The site on the protein-export chaperone SecB from Staphylococcaceae posed a problem in mixed chemistry. An exposed strand edge offered backbone hydrogen bonds, while the nonpolar surface beside it, fringed with charged residues, called for side chains of suitable shape. A 77-residue minibinder had to satisfy both. All structures and binding effects described here were predicted in silico, and none was measured.

Target sequence: MSGELKFLNYEIEELYYRNDVNQNLKNNKMTPSLECSILQNENDKLKFKIRLKIDLGDEEFKKYDFHAIACIIGDFEIREESEYNLIPNAIAMLFPYIRSLISDLTSKGNKKPIILPPININELLRNAEIDKTEN

Starting binder sequence: NDDSDDDEFTVTFEAIDDGIKIFLKATYNDGGKIIEKEKEIFVKVDEDNPFRLFYIMLSLLIRNLQELIRERERERQ

Co-folded model of the target and the binder:
Amino acid sequence: MSGELKFLNYEIEELYYRNDVNQNLKNNKMTPSLECSILQNENDKLKFKIRLKIDLGDEEFKKYDFHAIACIIGDFEIREESEYNLIPNAIAMLFPYIRSLISDLTSKGNKKPIILPPININELLRNAEIDKTEN
Amino acid sequence: NDDSDDDEFTVTFEAIDDGIKIFLKATYNDGGKIIEKEKEIFVKVDEDNPFRLFYIMLSLLIRNLQELIRERERERQ
Repeated sequence: MSGELKFLNYEIEELYYRNDVNQNLKNNKMTPSLECSILQNENDKLKFKIRLKIDLGDEEFKKYDFHAIACIIGDFEIREESEYNLIPNAIAMLFPYIRSLISDLTSKGNKKPIILPPININELLRNAEIDKTEN
Repeated sequence: NDDSDDDEFTVTFEAIDDGIKIFLKATYNDGGKIIEKEKEIFVKVDEDNPFRLFYIMLSLLIRNLQELIRERERERQ
């Protein structure tokens, strides 16, 4: 009798790609920027939004010869007030879409596409719980 | 429809040479008063594999988002 999580919809808020065609830097140590926001309406606590943003590369092309941004917003609904234990599942539902967008964006030049790893939700939940058991 | 009144919890990660910078932000309504909290944390991570680093960032995201929401709930008691 676990809570039921519905993935209602997602929208693309931003897609951005610039490529410095004059440089061919080695992108050996990819260091993404990741942002995640949870938006909850006080009048409907069974619905929430997740805004997920991934920012790769370098706006000024100092460290990388490209810059890619993907930002999406997913709409979710739960049946019961157990939203805290379902947020990781909602993120896992949303992630394949932004993963696909990043792969598509970075494939536009004559450079290799960046393919983020797939998510193992059980591994992520396990790692998050291990950190909490320290206290 | 009333997105401007939403509670918002944000975790932002920036990977740097020797670790991860974590920016936490929470904005919520508590009895008609708008509460706004911000915090910056640095976690030293010695990881060269970018995909394993990304997994570490996702795990930290989950932990910190859940903690931000729990903090709001404790204050509303």

The binder's first strand paired with target L34, C36, I38 and Q40, and its helix lay across the neighbouring surface. Every swap below was made in the binder, and each design was compared with the template, the best design up to that point.

## Design 1: E8F and R72H

Binder E8, in the strand, rested on target L39, and the helix residue R72 hydrogen-bonded to target Q40. The design scored level with the template, which was kept. F8 paired through its backbone with target I38 and touched I38, Q40 and Y84, while H72 also met Y84. The new packing may merely have offset lost hydrogen bonds, including one from binder D6 to target N41.

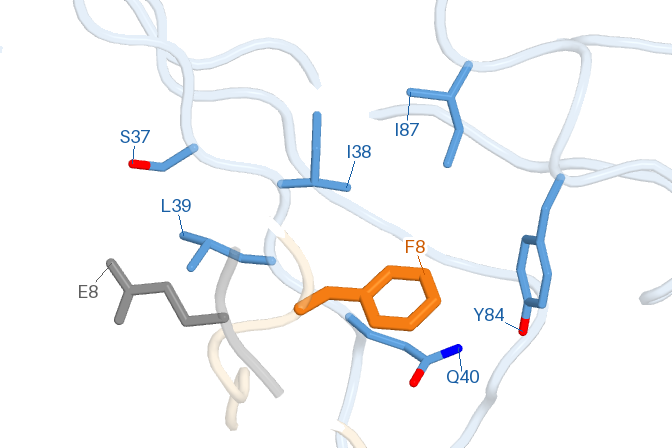
E8F beside target I38, Q40 and Y84, with the old side chain gray, the new one orange and target residues blue. Only one of the repeated predictions is pictured each time, with dashes for its possible hydrogen bonds; some don't hold up in repeat predictions, and the text doesn't count them.

## Design 2: I62L and R72K

In the helix, I62 touched target P88, L124 and A128, and R72 bonded to Q40. Predicted binding was essentially unchanged, and neither swap was retained. L62 still covered target P88 and L124, and K72 lay against Y84. Leucine preserved isoleucine's size and nonpolar character, probably enough for this patch.

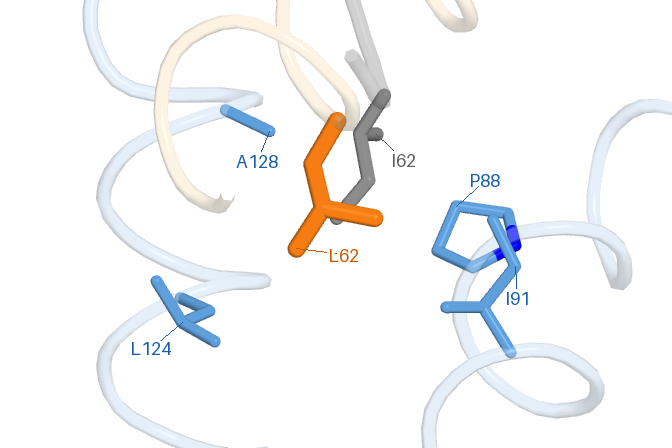
I62L among target P88, I91, L124 and A128.

## Design 3: D6G and R72E

Strand residue D6 touched target Q40 and hydrogen-bonded to N41, close to where R72 reached Q40. This design tied with the template and was set aside. G6 formed a backbone bond with target Q40, and E72 had no stable partner. Since even charge reversal was tolerated, binder R72 appeared dispensable.

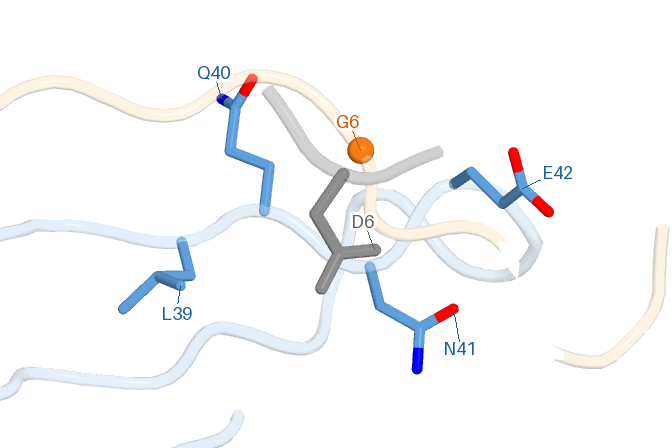
D6G near target Q40, N41 and E42.

## Design 4: P50R and Q66R

Within the helix, P50 sat against target M30 and Q66 grazed P88. There was no clear predicted gain or loss, so the template stood. R50 kept the contact with target M30, and R66 leaned on P88. Neither arginine formed a salt bridge, which may explain the indifference.

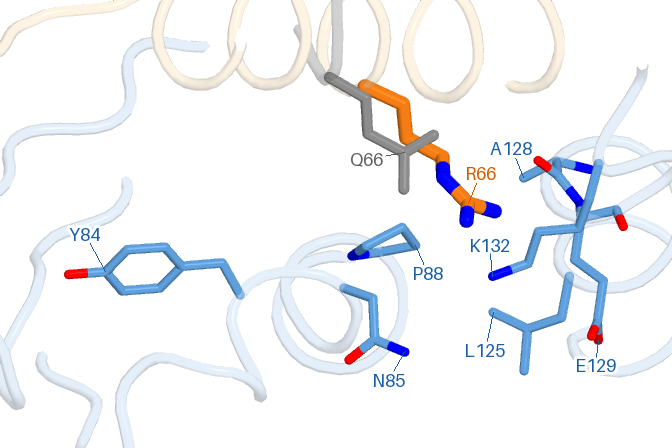
Q66R near target P88, A128 and E129.

## Design 5: F51Y and L61Y

The helix residues F51 and L61 lay on target P117 and C36, respectively. The result was a poorer predicted binder, and it was dropped. Y51 spread over target I115, L116 and P117, while Y61 reached I91 as well as C36. Wider contact had not helped, perhaps because hydroxyl groups are costly to bury against nonpolar surface, though either swap could have been responsible.

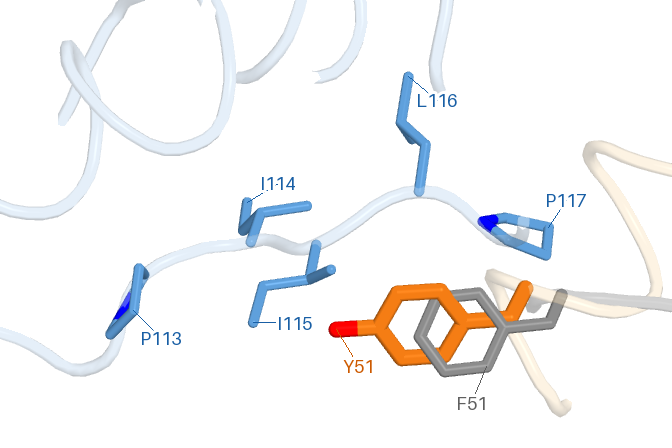
F51Y alongside target I115, L116 and P117.

## Design 6: T10Y and L60K

Strand residue T10 touched target E35 and hydrogen-bonded to S37, whereas L60 in the helix had no lasting contact. The design scored below the template and went no further. Y10 bonded to target E35 but gave up S37, and K60 only brushed E134. Threonine, short and strand-favoring, may have fitted better, although the lysine's share was unknown.

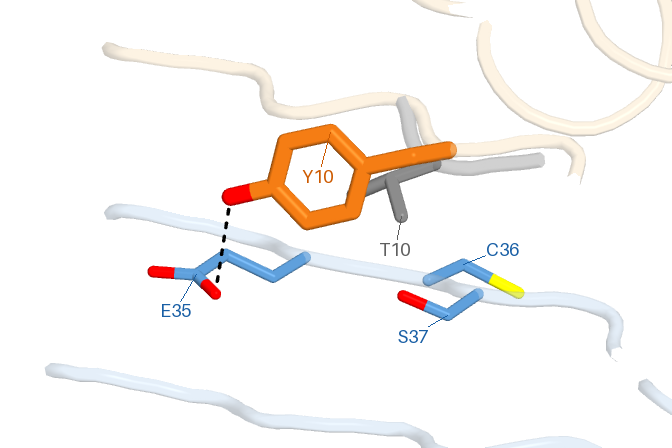
T10Y opposite target E35, C36 and S37.

## Design 7: R63G and I69S

On the helix, R63 formed a salt bridge with target D131, and I69 skimmed I87. The prediction hardly moved, leaving the template in place. Both smaller residues made only glancing contacts, G63 with target A128 and K132, and S69 with N85. Exposed salt bridges compete with water, so this one may have been worth little.

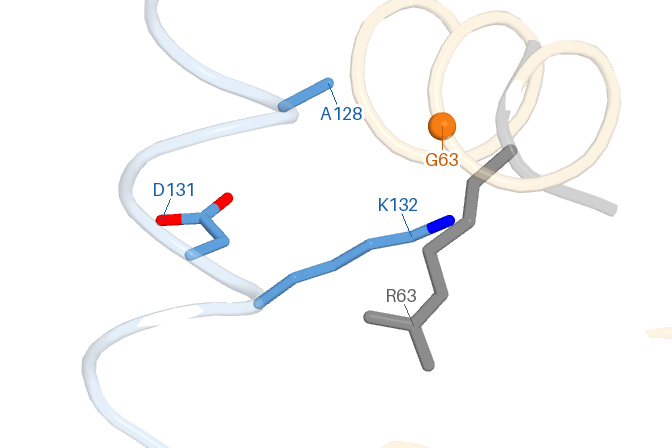
R63G near target A128, D131 and K132.

## Design 8: E8G and L65M

E8 lay on target L39, and the helix residue L65 on I38. Together the swaps gave a predicted loss and were discarded. G8 scarcely touched target I38, while M65 reached both I38 and I91. Glycine tends to loosen strands and methionine is more flexible than leucine, so either might have weakened the fit.

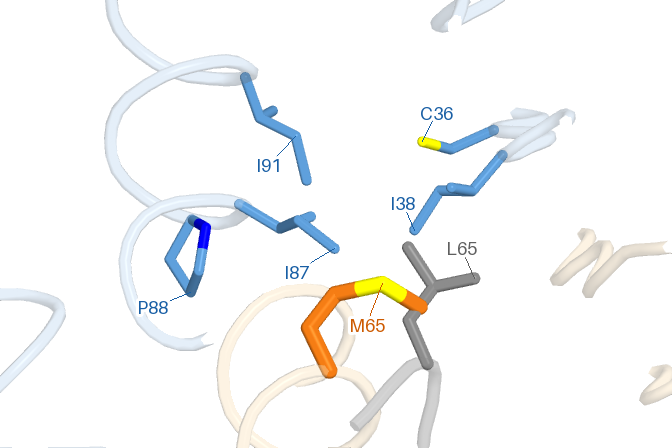
L65M among target C36, I38 and I91.

## Design 9: L61R and R76E

L61 touched target C36, while R76, at the helix's end, sat near the like-charged target K45. The score was comparable to the template's, and the template remained. Neither new residue held a contact, and the binder shifted: its F54 left target F95 and its E8 formed a salt bridge with R51. That rearrangement made the tie weak evidence that arginine suited the original position.

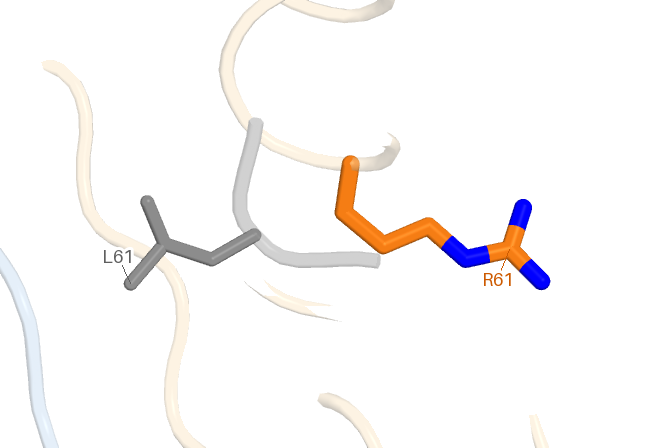
L61R, with the old binder overlaid on the new pose and no target residue near enough to draw.

## Design 10: Y55W and L61F

In the helix, Y55 hydrogen-bonded to the backbone of target P118 and N120 and touched E123 and L124; L61 met C36. The design fell below the template in predicted binding and was rejected. W55 covered target I119, N120, E123 and L124 without those bonds, and F61 touched C36 and I91. Losing the hydroxyl was one plausible cost. An aromatic ring at binder position 61 had also accompanied a loss again, though never alone.

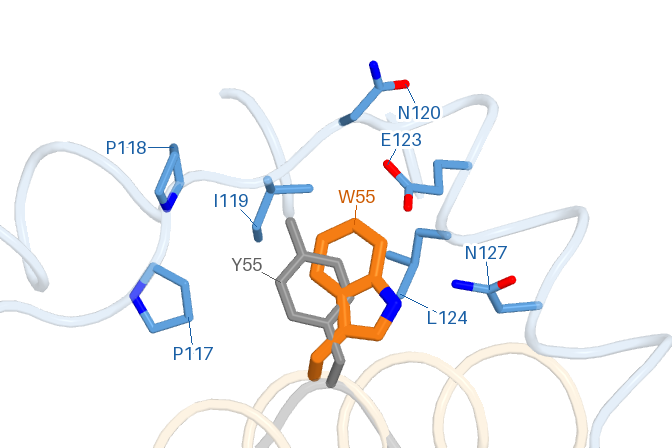
Y55W beside target P118, N120, E123 and L124.

## Design 11: D5Y and L60M

D5, in the loop before the strand, grazed target E42, and L60 had no steady partner. This was a better predicted binder, and it became the template with both swaps. Y5 lay across target L39, Q40, N41, K47, F48 and K49, while M60 made no stable contact. Binder E8 also gained a salt bridge to target R51, and M57 reached L34. The ring's new packing was a plausible cause, but it was not tested separately.

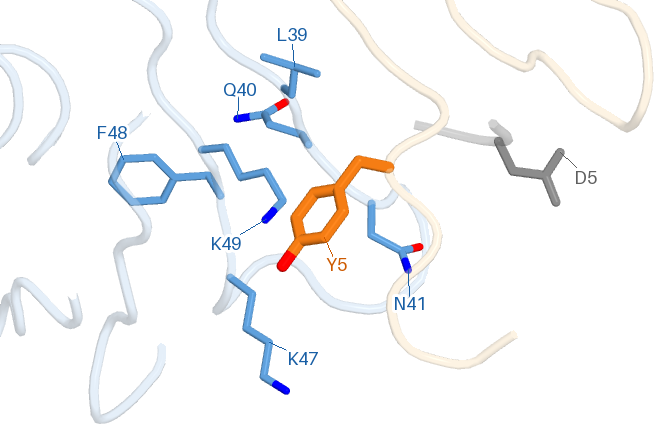
D5Y against target L39, Q40 and K49, with the old binder overlaid on the new pose.

## Design 12: E8K and V11I

In the new template, E8 touched target L39 and paired with R51, and V11 was backbone-bonded to C36. A predicted loss followed, and neither swap was kept. K8 still touched target L39 but lost the salt bridge, while I11 preserved the backbone pairing. A positive charge near target R51 was a likely liability, although the bulkier isoleucine could have contributed.

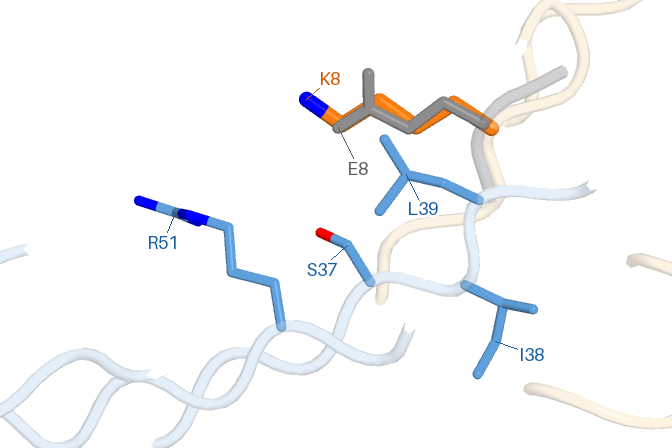
E8K near target L39 and R51.

## Design 13: F9L and F54W

F9 paired with the backbone of target I38, and the helix residue F54 nestled among target P32, L34, I54, F95, L116 and P117. The design scored below the template, which carried on unchanged. L9 maintained the pairing, but W54 no longer met target F95, and binder F51 and M57 lost contacts too. Tryptophan may have been too large for the pocket, though the smaller L9 might also have mattered.

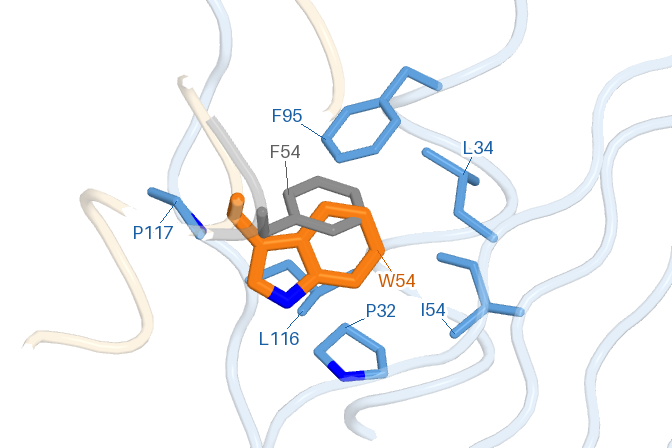
F54W surrounded by target L34, I54, F95 and P117.

## Design 14: T12I and F13V

Along the strand, T12 hydrogen-bonded to target E35, while F13 rested on L34 and made backbone bonds to S33 and L34. The design scored above the template and replaced it, carrying both swaps forward. I12 leaned on target E35, and V13 kept the backbone pairing with L34. Elsewhere, binder F9 gained target I38, Y55 bonded to the N120 backbone, and L58 met L124. These beta-branched residues may have steadied the strand and let the helix settle, though their separate effects were unknown.

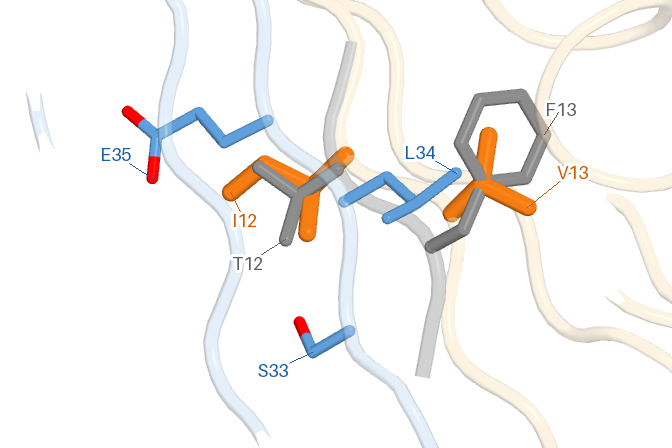
T12I and F13V opposite target S33, L34 and E35.

## Design 15: D6I and E8I

D6 was backbone-bonded to target Q40 and lay near the like-charged E42; E8 touched L39. The outcome was a predicted draw, so the template was retained. I6 kept the backbone bond and the contact with target E42, while I8 paired with I38 and touched I38 and Q40. Relief of the repulsion may have been cancelled by hydrogen bonds lost from binder S4, Y55 and R72.

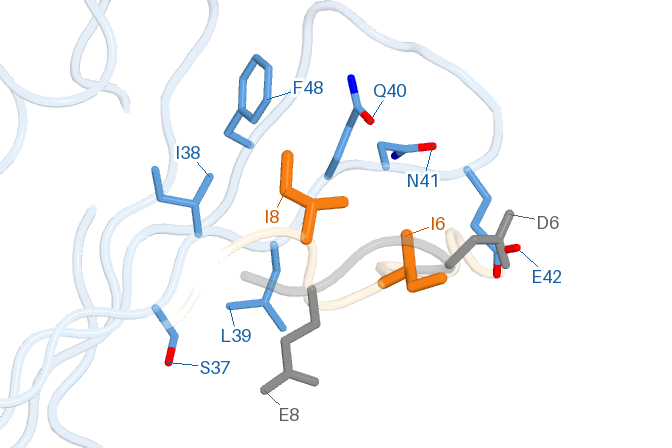
D6I and E8I along target I38, Q40 and E42.

## Design 16: M60N and I69Y

M60 brushed target D131, and I69 now sat on I38, Y84 and I87. Predicted binding stayed about the same, and the swaps were not adopted. N60 had no steady contact, while Y69 kept isoleucine's partners and added a hydrogen bond to target Q40. Lost bonds from binder D17 and Y55 may have balanced that addition.

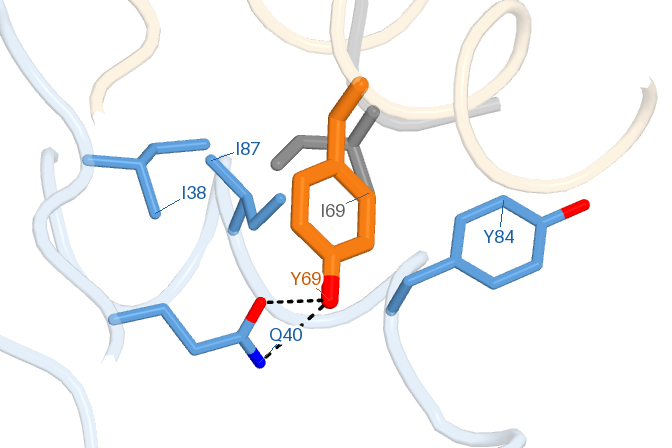
I69Y among target I38, Q40, Y84 and I87.

## Design 17: Y5N and I69M

Y5 covered target L39, Q40 and K49, and I69 touched I38, Y84 and I87. The design scored on a par with the template and did not displace it. N5 only grazed target E42, M69 kept I38 and Y84, and binder D6 regained its bond to N41. The contacts did not explain why losing the ring cost so little, which cautioned against crediting Y5 alone for the earlier gain.

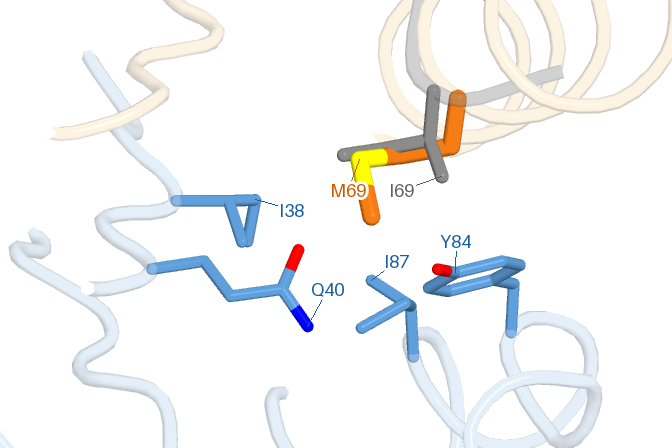
I69M beside target I38, Y84 and I87.

## What the predictions favored

Design 14 was the best overall. With D5Y, T12I, F13V and L60M, it was a far better predicted binder than the starting design, and its interface was modelled with confidence.

Final binder sequence: NDDSYDDEFTVIVEAIDDGIKIFLKATYNDGGKIIEKEKEIFVKVDEDNPFRLFYIMLSMLIRNLQELIRERERERQ

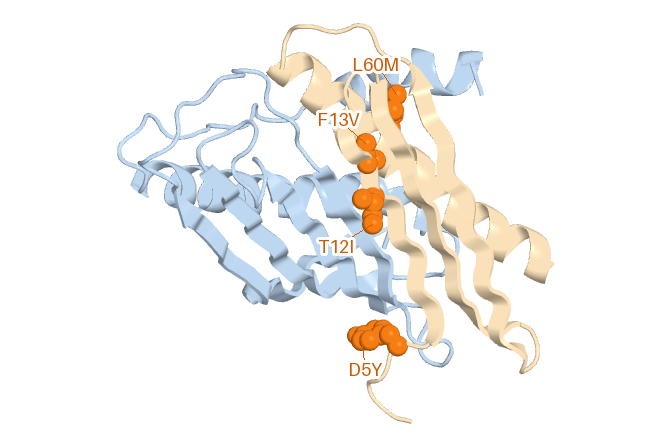
The final complex, with the target pale blue, the binder pale orange and side chains changed from the start as orange spheres.

The predictions favored a binder strand paired with target L34, C36, I38 and Q40, with compact beta-branched residues at positions 10 to 13. On the helix, they favored phenylalanine at 54 in the pocket around target F95, tyrosine at 55 bonding to the N120 backbone, and aliphatic side chains at 58, 61, 62 and 65 over target L34, C36, I38, I91 and L124. Binder positions 6, 60, 63, 69 and 72 tolerated varied chemistry, and tyrosine at 5 appeared useful but replaceable.

Predicted losses argued against tryptophan at binder positions 54 or 55, tyrosine at 10 or 51, aromatic rings at 61, and glycine or lysine at 8. They also accompanied F9L, V11I, L60K and L65M. Because every swap came in a pair, these warnings remained inferences, but overall the predictions favored strand pairing and snug nonpolar packing over added bulk.